# Designing a minibinder for a DUF7832 domain-containing protein

Target sequence: MTTKYDDASWHFDGEGYPPEAGPEAGATHIGMFLAWAALAGHVSPELEEDSEDELAALRERTTTPGAFVHESCEGKLVDVDLDDVGAAFASAYYAGDDEDEDDGGLYLEDYVDAVSPGDGEPEDVYRVPDTWETYELVAPLIDARFSQWDDEGRPAVLRHRA

Starting binder: EEWVEIEITERELELLKERVEKLEEKRKSAKSKEEKKRASRLYYLYKNIYEKINKNAVPDVDNGKGKIIVRIPISFDLYKIRRKR

A model of the two together, with the target as the first chain:
């Protein structure tokens, strides 16, 4: 059974979704994580083979992270598009289910903290530009969490450092 | 009609609901505009994930193993027809 962590179509036309935004606006936060995984070498062999040209464009920065997830991953973040390490990390960091504590799921917190200007409205979370400037705000946080996860022995749930 | 099926546990769905409820409470009780905006942004993201999963959950196919089938019609998959391979 495939684990699906997120899907752009789940966000489209939901609460707080700007009425003028197209379906691509729900993919931006997904695209930043998946672009990180691709550039860090954590996508699956199947995705490497099936999306060779799109991955080359991503690595050359001639496409954007959101466009990549749209074109190659159907707007979805799923475990079978990641390698074993990437899938374990997504489960620990993106999903982060923790029966004893409710502070798991750190990726969306890091994303919001990285991209949220102080002056914007809450709905602006779906107006974040799908650009490499956005990626450069988000990717260092993902890198830091990956290092934390690795240093802690790759736990099933990644938590805030004490 | 064709469906995409996802399997989650009852506990996973409950945890997601609890997260949404806690974010709603944080938004209502926020003491600063910045805290309120942060909580609201997280609330929208998690609320939309939760609502889509919960609305498409099919508890009647749960055979007592604590798992729920989430069935999403392929017609709601906005990207399906553009897959290159």
């Amino acid at each position: 059974m495939t684990t699906k962590y997120d899907d752009a179509s789940w966000h489209f036309d939901g609460e707080g979704y700007p009425p003028e935004a197209g379906p691509e606006a729900g993919a931006t936060h997904i695209g930043m994580f998946l672009a990180w995984a691709a550039l860090a070498g954590h996508v699956s062999p199947e995705l490497e083979e099936d999306s060779e040209d799109e991955l080359a464009a991503l690595r050359e920065r001639t496409t954007t992270p959101g466009a990549f997830v749209h074109e190659s991953c159907e707007g979805k973040l799923v475990d079978v598009d990641l390698d074993d390490v990437g899938a374990a990390f997504a489960s620990a960091y993106y999903a982060g289910d923790d029966e004893d504590e409710d502070d798991g799921g750190l990726y969306l917190e890091d994303y919001v903290d990285a991209v949220s200007p102080g002056d914007g409205e809450p709905e602006d979370v779906y107006r974040v530009p799908d650009t490499w400037e956005t990626y450069e705000l988000v990717a260092p946080l993902i890198d830091a969490r990956f290092s934390q996860w690795d240093d802690e022995g790759r736990p099933a749930v990644l938590r805030h450092r004490a | 009609e064709e469906w995409v099926e996802i399997e989650i546990t009852e506990r996973e769905l409950e945890l997601l609901k609890e997260r949404v409820e806690k974010l709603e409470e944080k938004r209502k009780s926020a003491k600063s505009k910045e805290e309120k905006k942060r909580a609201s942004r997280l609330y929208y993201l998690y609320k939309n994930i939760y609502e889509k999963i919960n609305k498409n959950a099919v508890p009647d196919v749960d055979n007592g193993k604590g798992k729920i089938i989430v069935r999403i019609p392929i017609s709601f998959d906005l990207y399906k027809i553009r897959r290159k391979r």

All structures and binding effects described here are computed, and none has been measured.

## Design 1

The starting binder is the reference, the running best against which a design is judged. Its Asn48, in helix 2, touches target Gly14 and hydrogen-bonds to Tyr126 and the Glu15 backbone. Its Tyr79, in helix 3, rests on target Ala8, His70, Glu74 and Gly75. What does Asn48→His + Tyr79→Asn do?

The pair is predicted to be harmful. The binder shifts, His48 holds only target Glu15, and Asn79 finds no steady partner. Either the lost hydrogen bond or the lost aromatic packing could be responsible.

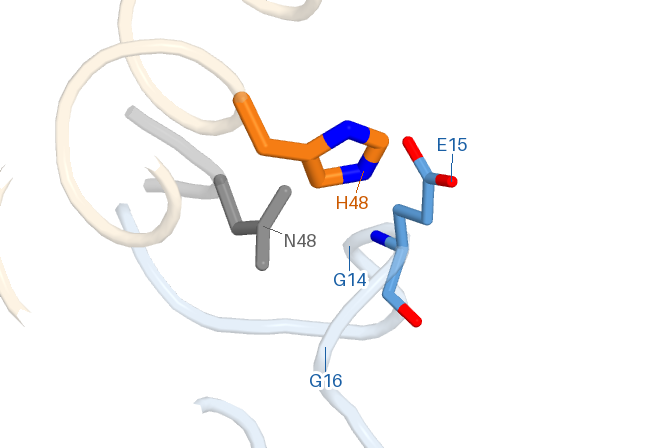
Asn48→His near target Gly14, Glu15 and Gly16, with the old binder overlaid on the new pose (old side chain gray, new orange, target blue). Throughout, dashed lines are the polar contacts of just the one model drawn; the description keeps to bonds found in a majority of the models.

## Design 2

Binder Tyr43, in helix 2, only grazes target Glu15. How does Tyr43→Phe fare?

The substitution is predicted to be neutral. Phenylalanine grazes the same residue, so the hydroxyl seems dispensable.

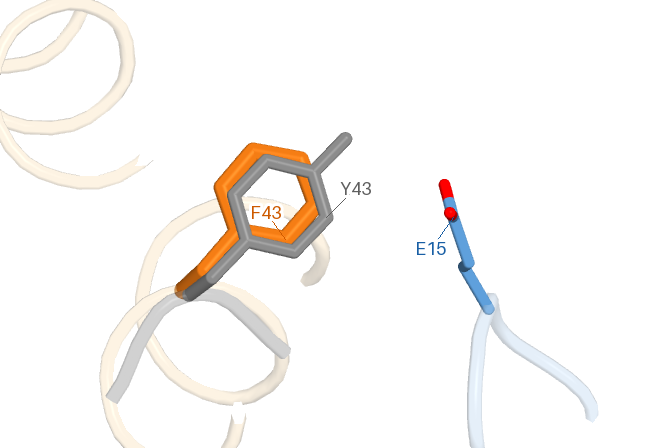
Tyr43→Phe beside target Glu15.

## Design 3

Binder Ser40, also in helix 2, lies against target Pro122. What follows from Ser40→Asp?

It is predicted to be harmless. Asp40 has no lasting contact, but binder Lys37 now meets target Pro122. The serine's contact is probably minor.

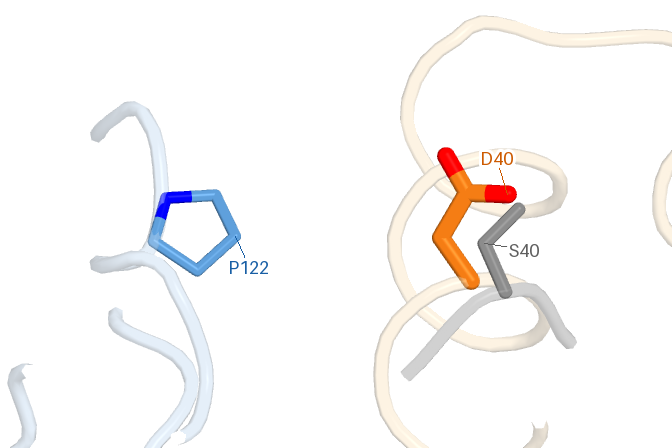
Ser40→Asp near target Pro122.

## Design 4

From helix 1, binder Arg19 hydrogen-bonds to the backbone of target Gly104. What is the effect of Arg19→Thr?

The design is far inferior by the score, and its placement on the target becomes uncertain. Threonine presumably lacks the reach and positive charge that suit this acidic loop.

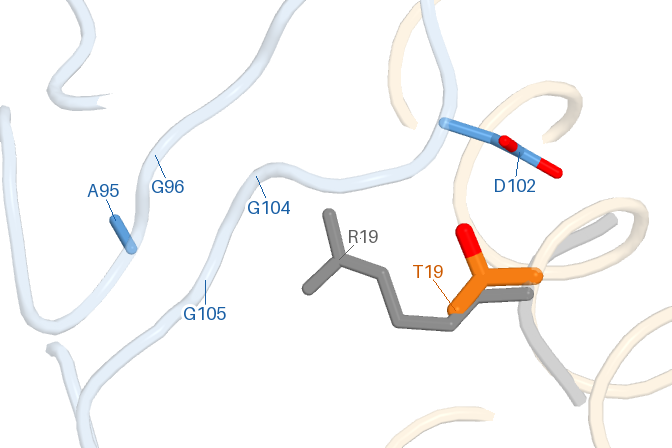
Arg19→Thr, overlaid on the earlier pose, near target Gly96, Asp102 and Gly104.

## Design 5

Binder Tyr44, in helix 2, lies across target Glu15, Gly16, Pro122 and Glu123. How does Tyr44→Leu compare?

This design is superior by the score and becomes the reference. Leucine keeps all those partners, and binder Arg19 gains a hydrogen bond to the target's Gly96 backbone. A compact aliphatic side chain may fit more easily than a ring, though the contacts do not settle this.

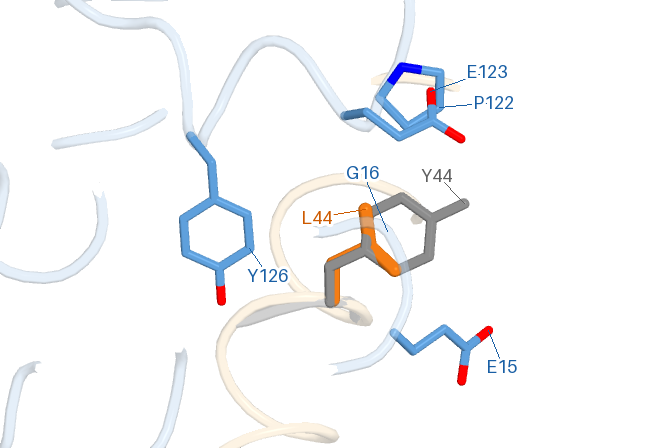
Tyr44→Leu among target Glu15, Gly16, Pro122 and Glu123.

## Design 6

Binder Arg82, in helix 3, brushes target His70, and Arg83, in the following loop, rests on target Glu74. What comes of Arg82→Lys + Arg83→Gln?

The pair is predicted to be neutral. Neither new residue holds a steady contact, suggesting that these arginines contribute little here.

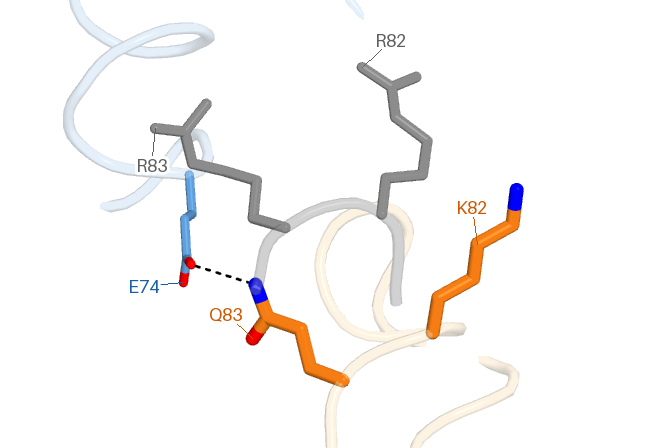
Arg82→Lys + Arg83→Gln near target Glu74, with the old binder overlaid on the new pose.

## Design 7

Binder Arg19 now hydrogen-bonds to the backbone of target Ala95 and Gly96. Binder Leu44 covers target Glu15, Gly16, Pro122 and Glu123, while Arg83 touches target Glu74. What does Arg19→Glu + Leu44→Phe + Arg83→Phe do?

The combination is predicted to be severely deleterious, leaving no reliable pose. Glu19 is the likeliest culprit, since it brings negative charge toward an acidic loop and losing this arginine alone was costly in design 4. The phenylalanines may contribute too.

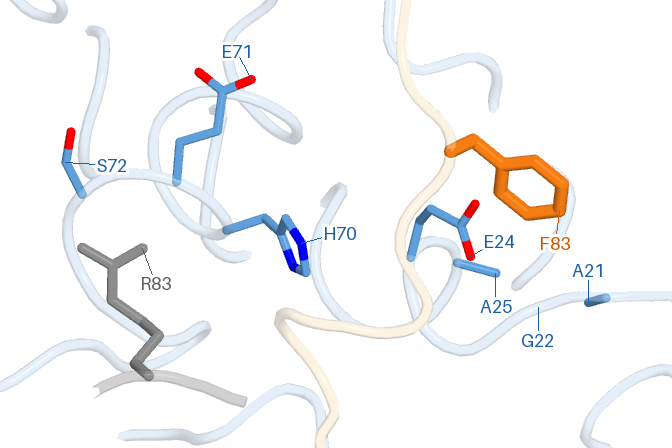
Arg83→Phe, overlaid on the earlier pose, near target Glu24, His70 and Glu71.

## Design 8

In helix 2, binder Arg38 forms salt bridges with target Glu109 and Asp113, and Leu45 nestles against target Leu108, Val125 and Tyr126. Binder Tyr46 touches target Leu108 and hydrogen-bonds to the Gly105 backbone. How does Arg38→Lys + Leu45→Pro + Tyr46→Phe fare?

By the score it is far inferior, and the model cannot place it confidently. Proline lacks a backbone NH and probably distorts the main binding helix, though the other substitutions cannot be cleared.

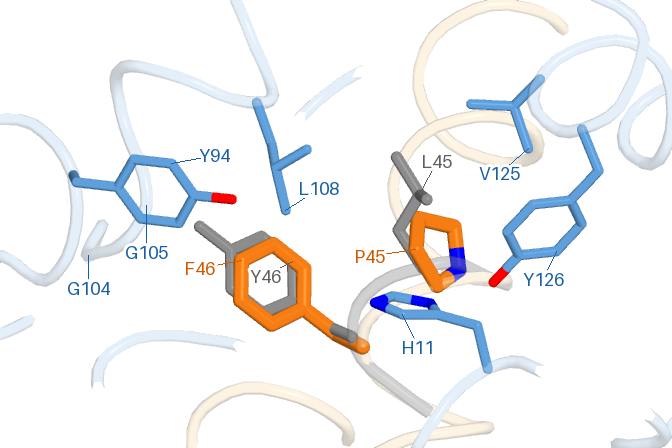
Leu45→Pro + Tyr46→Phe near target Gly105, Leu108, Val125 and Tyr126.

## Design 9

Binder Leu44 sits on the target patch around Glu15 and Pro122. In helix 3, binder Phe76 skims target Ser9, and Asp77 forms a salt bridge with target Lys76. What results from Leu44→Tyr + Phe76→Tyr + Asp77→Glu?

These substitutions are together predicted to be harmful. Tyr44 adds a hydrogen bond to target Glu123, Tyr76 has no stable partner, and Glu77 trades the salt bridge for a faint touch on target Pro23. Undoing design 5's gain plausibly explains some of the decline.

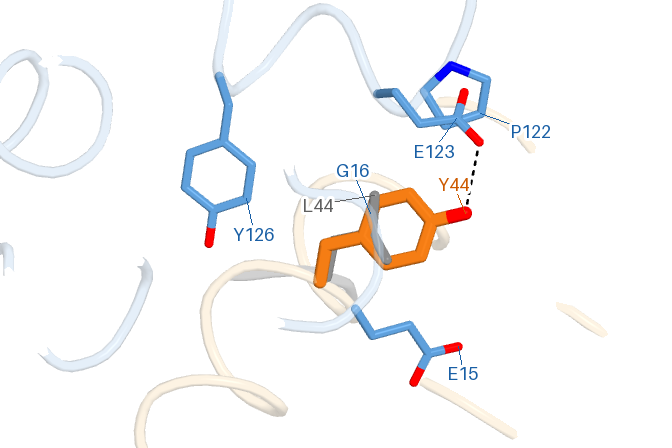
Leu44→Tyr among target Glu15, Pro122 and Glu123.

## Design 10

Binder Lys37, in helix 2, hydrogen-bonds to the backbone of target Gly118 and Gly120, and Arg83 leans on target Glu74. What happens with Lys37→Asp + Arg83→Glu?

Both charge reversals together are predicted to be harmless. Asp37 hardly reaches the glycines, and Glu83 sits near the like-charged target Glu74. These sites may be exposed enough for water to soften the change.

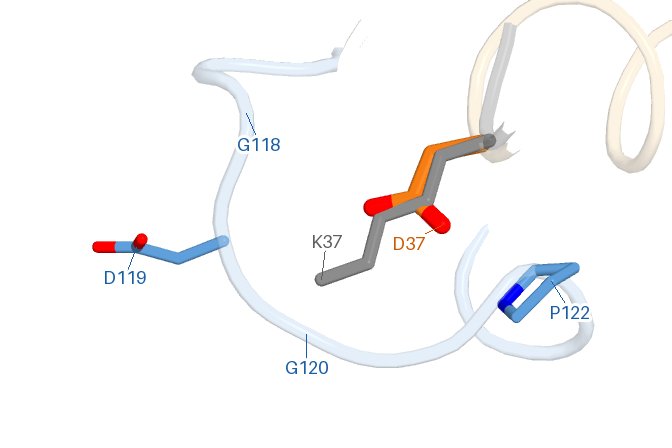
Lys37→Asp beside target Gly118, Asp119 and Gly120.

## Design 11

Binder Glu7, in strand 1, has only a glancing contact with target Met1, as Arg82 has with target His70. What is the effect of Glu7→Phe + Arg82→Tyr?

The score is essentially unchanged. Each ring settles against its neighbor, while binder Arg11 stops packing against target Glu99. Extra contact at these sites apparently brings little net benefit.

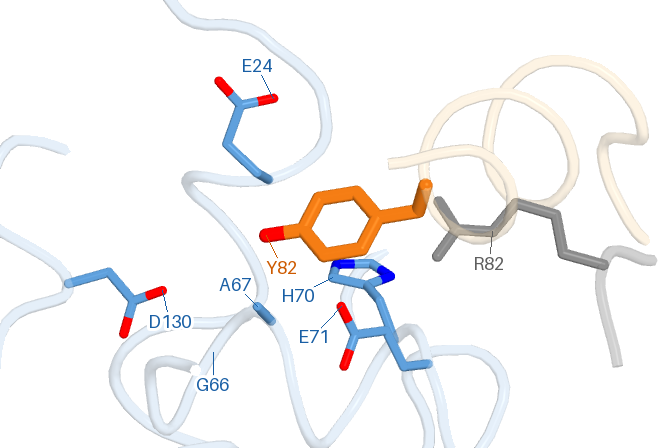
Glu7→Phe's companion substitution, Arg82→Tyr, near target His70 and Glu71, with the old binder overlaid on the new pose.

## Design 12

In helix 2, binder Arg41 stretches over target Val112, Ser116, Pro122 and Val125 and hydrogen-bonds to the Gly120 backbone. Binder Ile53 touches target Trp10. How does Arg41→Lys + Ile53→Glu compare?

The design is inferior by the score. Lys41 keeps most of the packing but bonds to the target's Ser116 backbone instead, and Glu53 still meets target Trp10. A carboxylate probably suits that ring poorly, although losing arginine's broad tip could also matter.

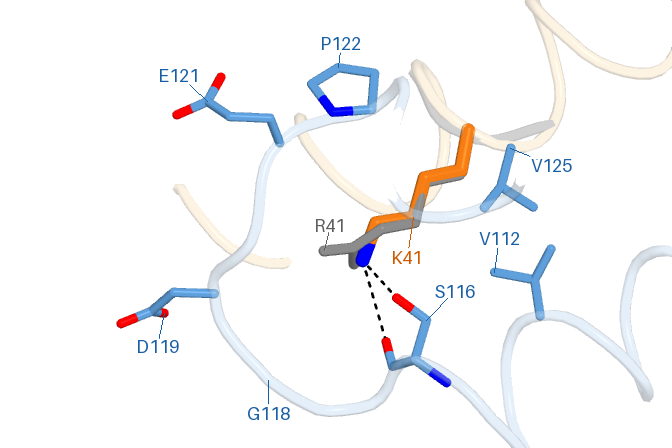
Arg41→Lys among target Val112, Ser116, Pro122 and Val125.

## Design 13

Further along helix 2, binder Ile49 contacts target Asp6, Trp10 and His11, and Ile53 also rests on Trp10. What does Ile49→Met + Ile53→Leu do?

The pair is predicted to be beneficial, and both substitutions enter the reference. Their partners are unchanged, so the contacts offer no clear explanation. Methionine and leucine favor helices more than isoleucine and may mold better around the tryptophan, but neither can be credited alone.

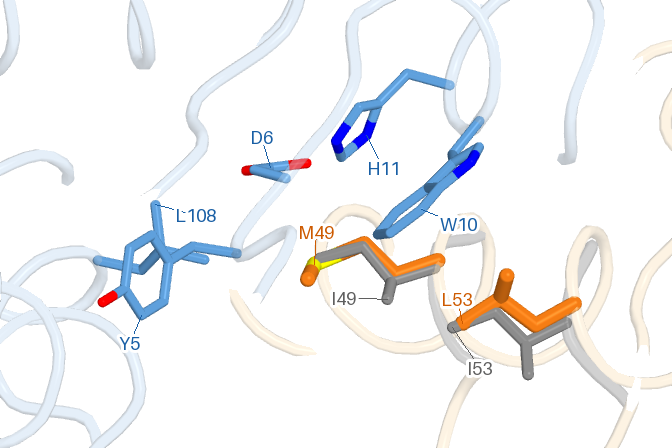
Ile49→Met + Ile53→Leu near target Asp6, Trp10 and His11.

## Design 14

Binder Leu42, in helix 2, meets target Leu108, Glu109 and Val112. Binder Asn48 hydrogen-bonds to target Glu15 and Tyr126, and Leu53 touches target Trp10. What follows from Leu42→Tyr + Asn48→His + Leu53→Val?

The predicted effect is very harmful. Tyr42 leaves target Leu108 and hydrogen-bonds to Asp113, while binder Arg38 loses its salt bridge to target Glu109. His48 keeps both hydrogen bonds and touches more residues, and Val53 stays on target Trp10. The larger rings may crowd the interface, but the cause is not isolated.

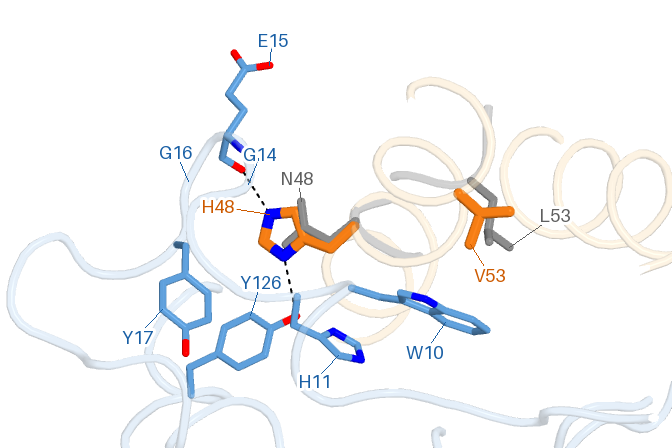
Asn48→His + Leu53→Val near target Trp10, Glu15 and Tyr126.

## Design 15

Binder Leu45 fits against target Leu108, Val125 and Tyr126, while Asn48 hydrogen-bonds to target Tyr126 and the Glu15 backbone. How does Leu45→Trp + Asn48→Met fare?

This design is far inferior by the score. Trp45 reaches additional target residues, including His11, His29 and Tyr111, but the binder shifts and Met48 loses both hydrogen bonds. Tryptophan may be too bulky, and methionine cannot replace the amide's polar interactions.

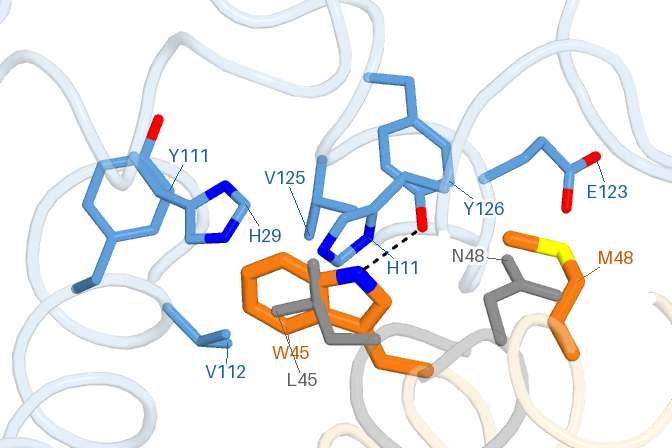
Leu45→Trp + Asn48→Met near target His11, His29, Val125 and Tyr126.

## Design 16

Binder Leu45 occupies the target's Leu108, Val125 and Tyr126 patch, whereas Arg82 and Arg83 now have no steady partners. What comes of Leu45→Ile + Arg82→Gln + Arg83→Asn?

The set is predicted to be neutral. Ile45 retains only target Val125, Gln82 and Asn83 remain free, and binder Arg11 gains a salt bridge with target Glu99. Position 45 seems to tolerate another aliphatic residue of similar size.

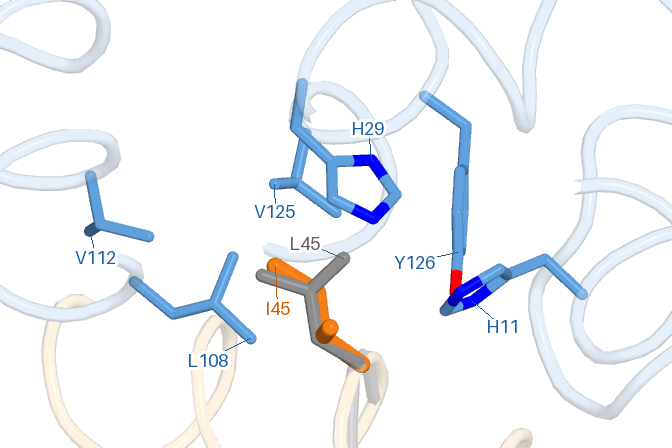
Leu45→Ile near target Leu108, Val125 and Tyr126.

## Design 17

Binder Ile6, in strand 1, contacts target Lys4 and Trp10. Binder Leu78, in helix 3, touches target Pro23, and Lys84, in the end loop, grazes target Glu54. What results from Ile6→Phe + Leu78→Val + Lys84→Arg?

The combination is predicted to be harmless. Phe6 keeps only target Trp10, Val78 touches target Phe12 and Pro23, and Arg84 has no lasting contact. Positions 6 and 78 appear to accept different hydrophobic shapes.

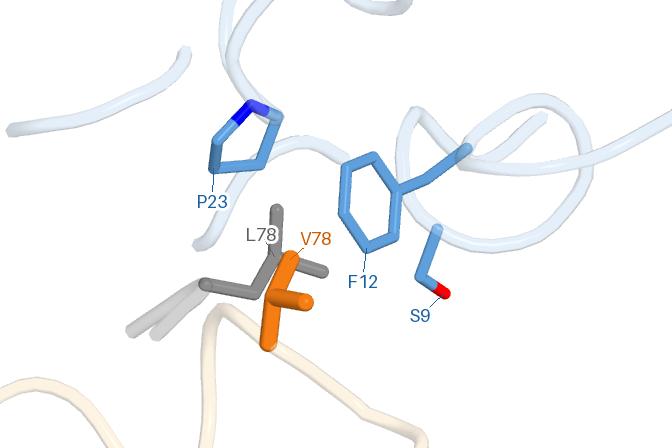
Leu78→Val near target Ser9, Phe12 and Pro23.

## Design 18

Binder Val4, in strand 1, and Asp77 currently lack steady partners, and Glu18, in helix 1, just reaches target Asp102. What does Val4→Asp + Glu18→Thr + Asp77→Glu do?

The trio is predicted to be helpful and becomes the reference. Asp4 forms a salt bridge with target Lys76 despite lying near target Asp7. Thr18 rests on target Asp102, Glu77 on target Phe12 and Pro23, and binder Arg11 gains a salt bridge with target Asp97. Better charge matching is a plausible reason, but credit is shared, and Glu77 also appeared in the inferior design 9.

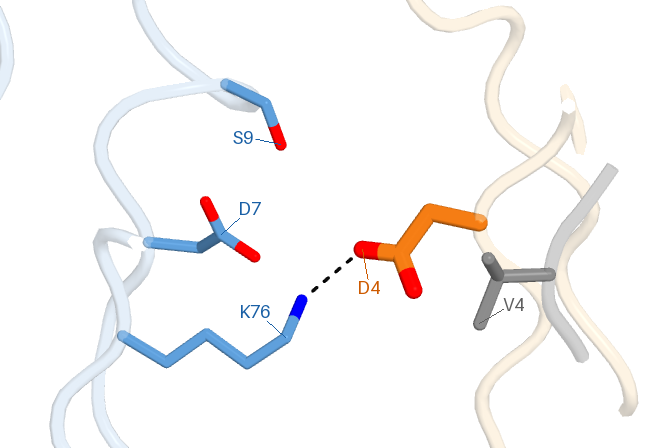
Val4→Asp near target Asp7, Ser9 and Lys76.

## What the predictions favor

Design 18 is the best overall, far superior to the start by the score, with a confidently predicted interface. It carries Val4→Asp + Glu18→Thr + Tyr44→Leu + Ile49→Met + Ile53→Leu + Asp77→Glu.

Its sequence: EEWDEIEITERELELLKTRVEKLEEKRKSAKSKEEKKRASRLYLLYKNMYEKLNKNAVPDVDNGKGKIIVRIPISFELYKIRRKR

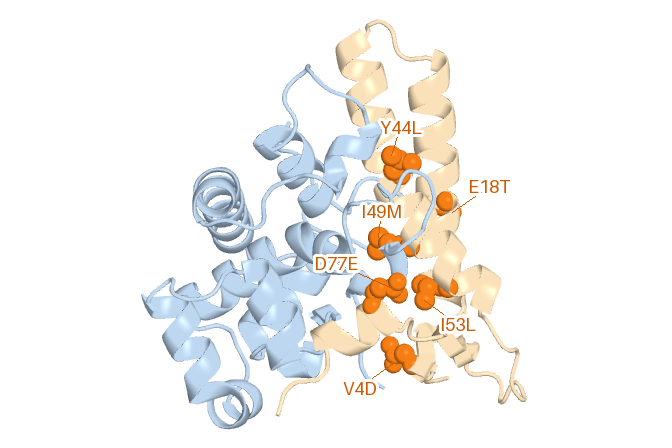
The final complex, with the target pale blue, the binder pale orange and side chains that differ from the start as orange spheres.

Binder helix 2 carries the core of the modelled interface. The predictions favor medium-sized aliphatic side chains there: Leu42 and Leu45 against the target's Leu108, Val112, Val125 and Tyr126 surface, Leu44 by target Pro122, and Met49 and Leu53 on target Trp10. They also favor keeping the amide of binder Asn48, although it was never changed alone.

Around this core, the target's acidic surface suits binder arginines. Arg19 has the clearest support, while Arg11 and Arg38 supply salt bridges and Arg41 combines packing with a backbone hydrogen bond. An acidic residue at binder position 4 can pair with target Lys76. Binder positions 37, 40, 43, 82 and 83 appear permissive.

The predictions argue against a short or acidic residue at binder position 19. More tentatively, they disfavor proline within helix 2, bulky rings at 42, 44, 45 or 48, and a carboxylate at 53, even when a substitution adds contacts.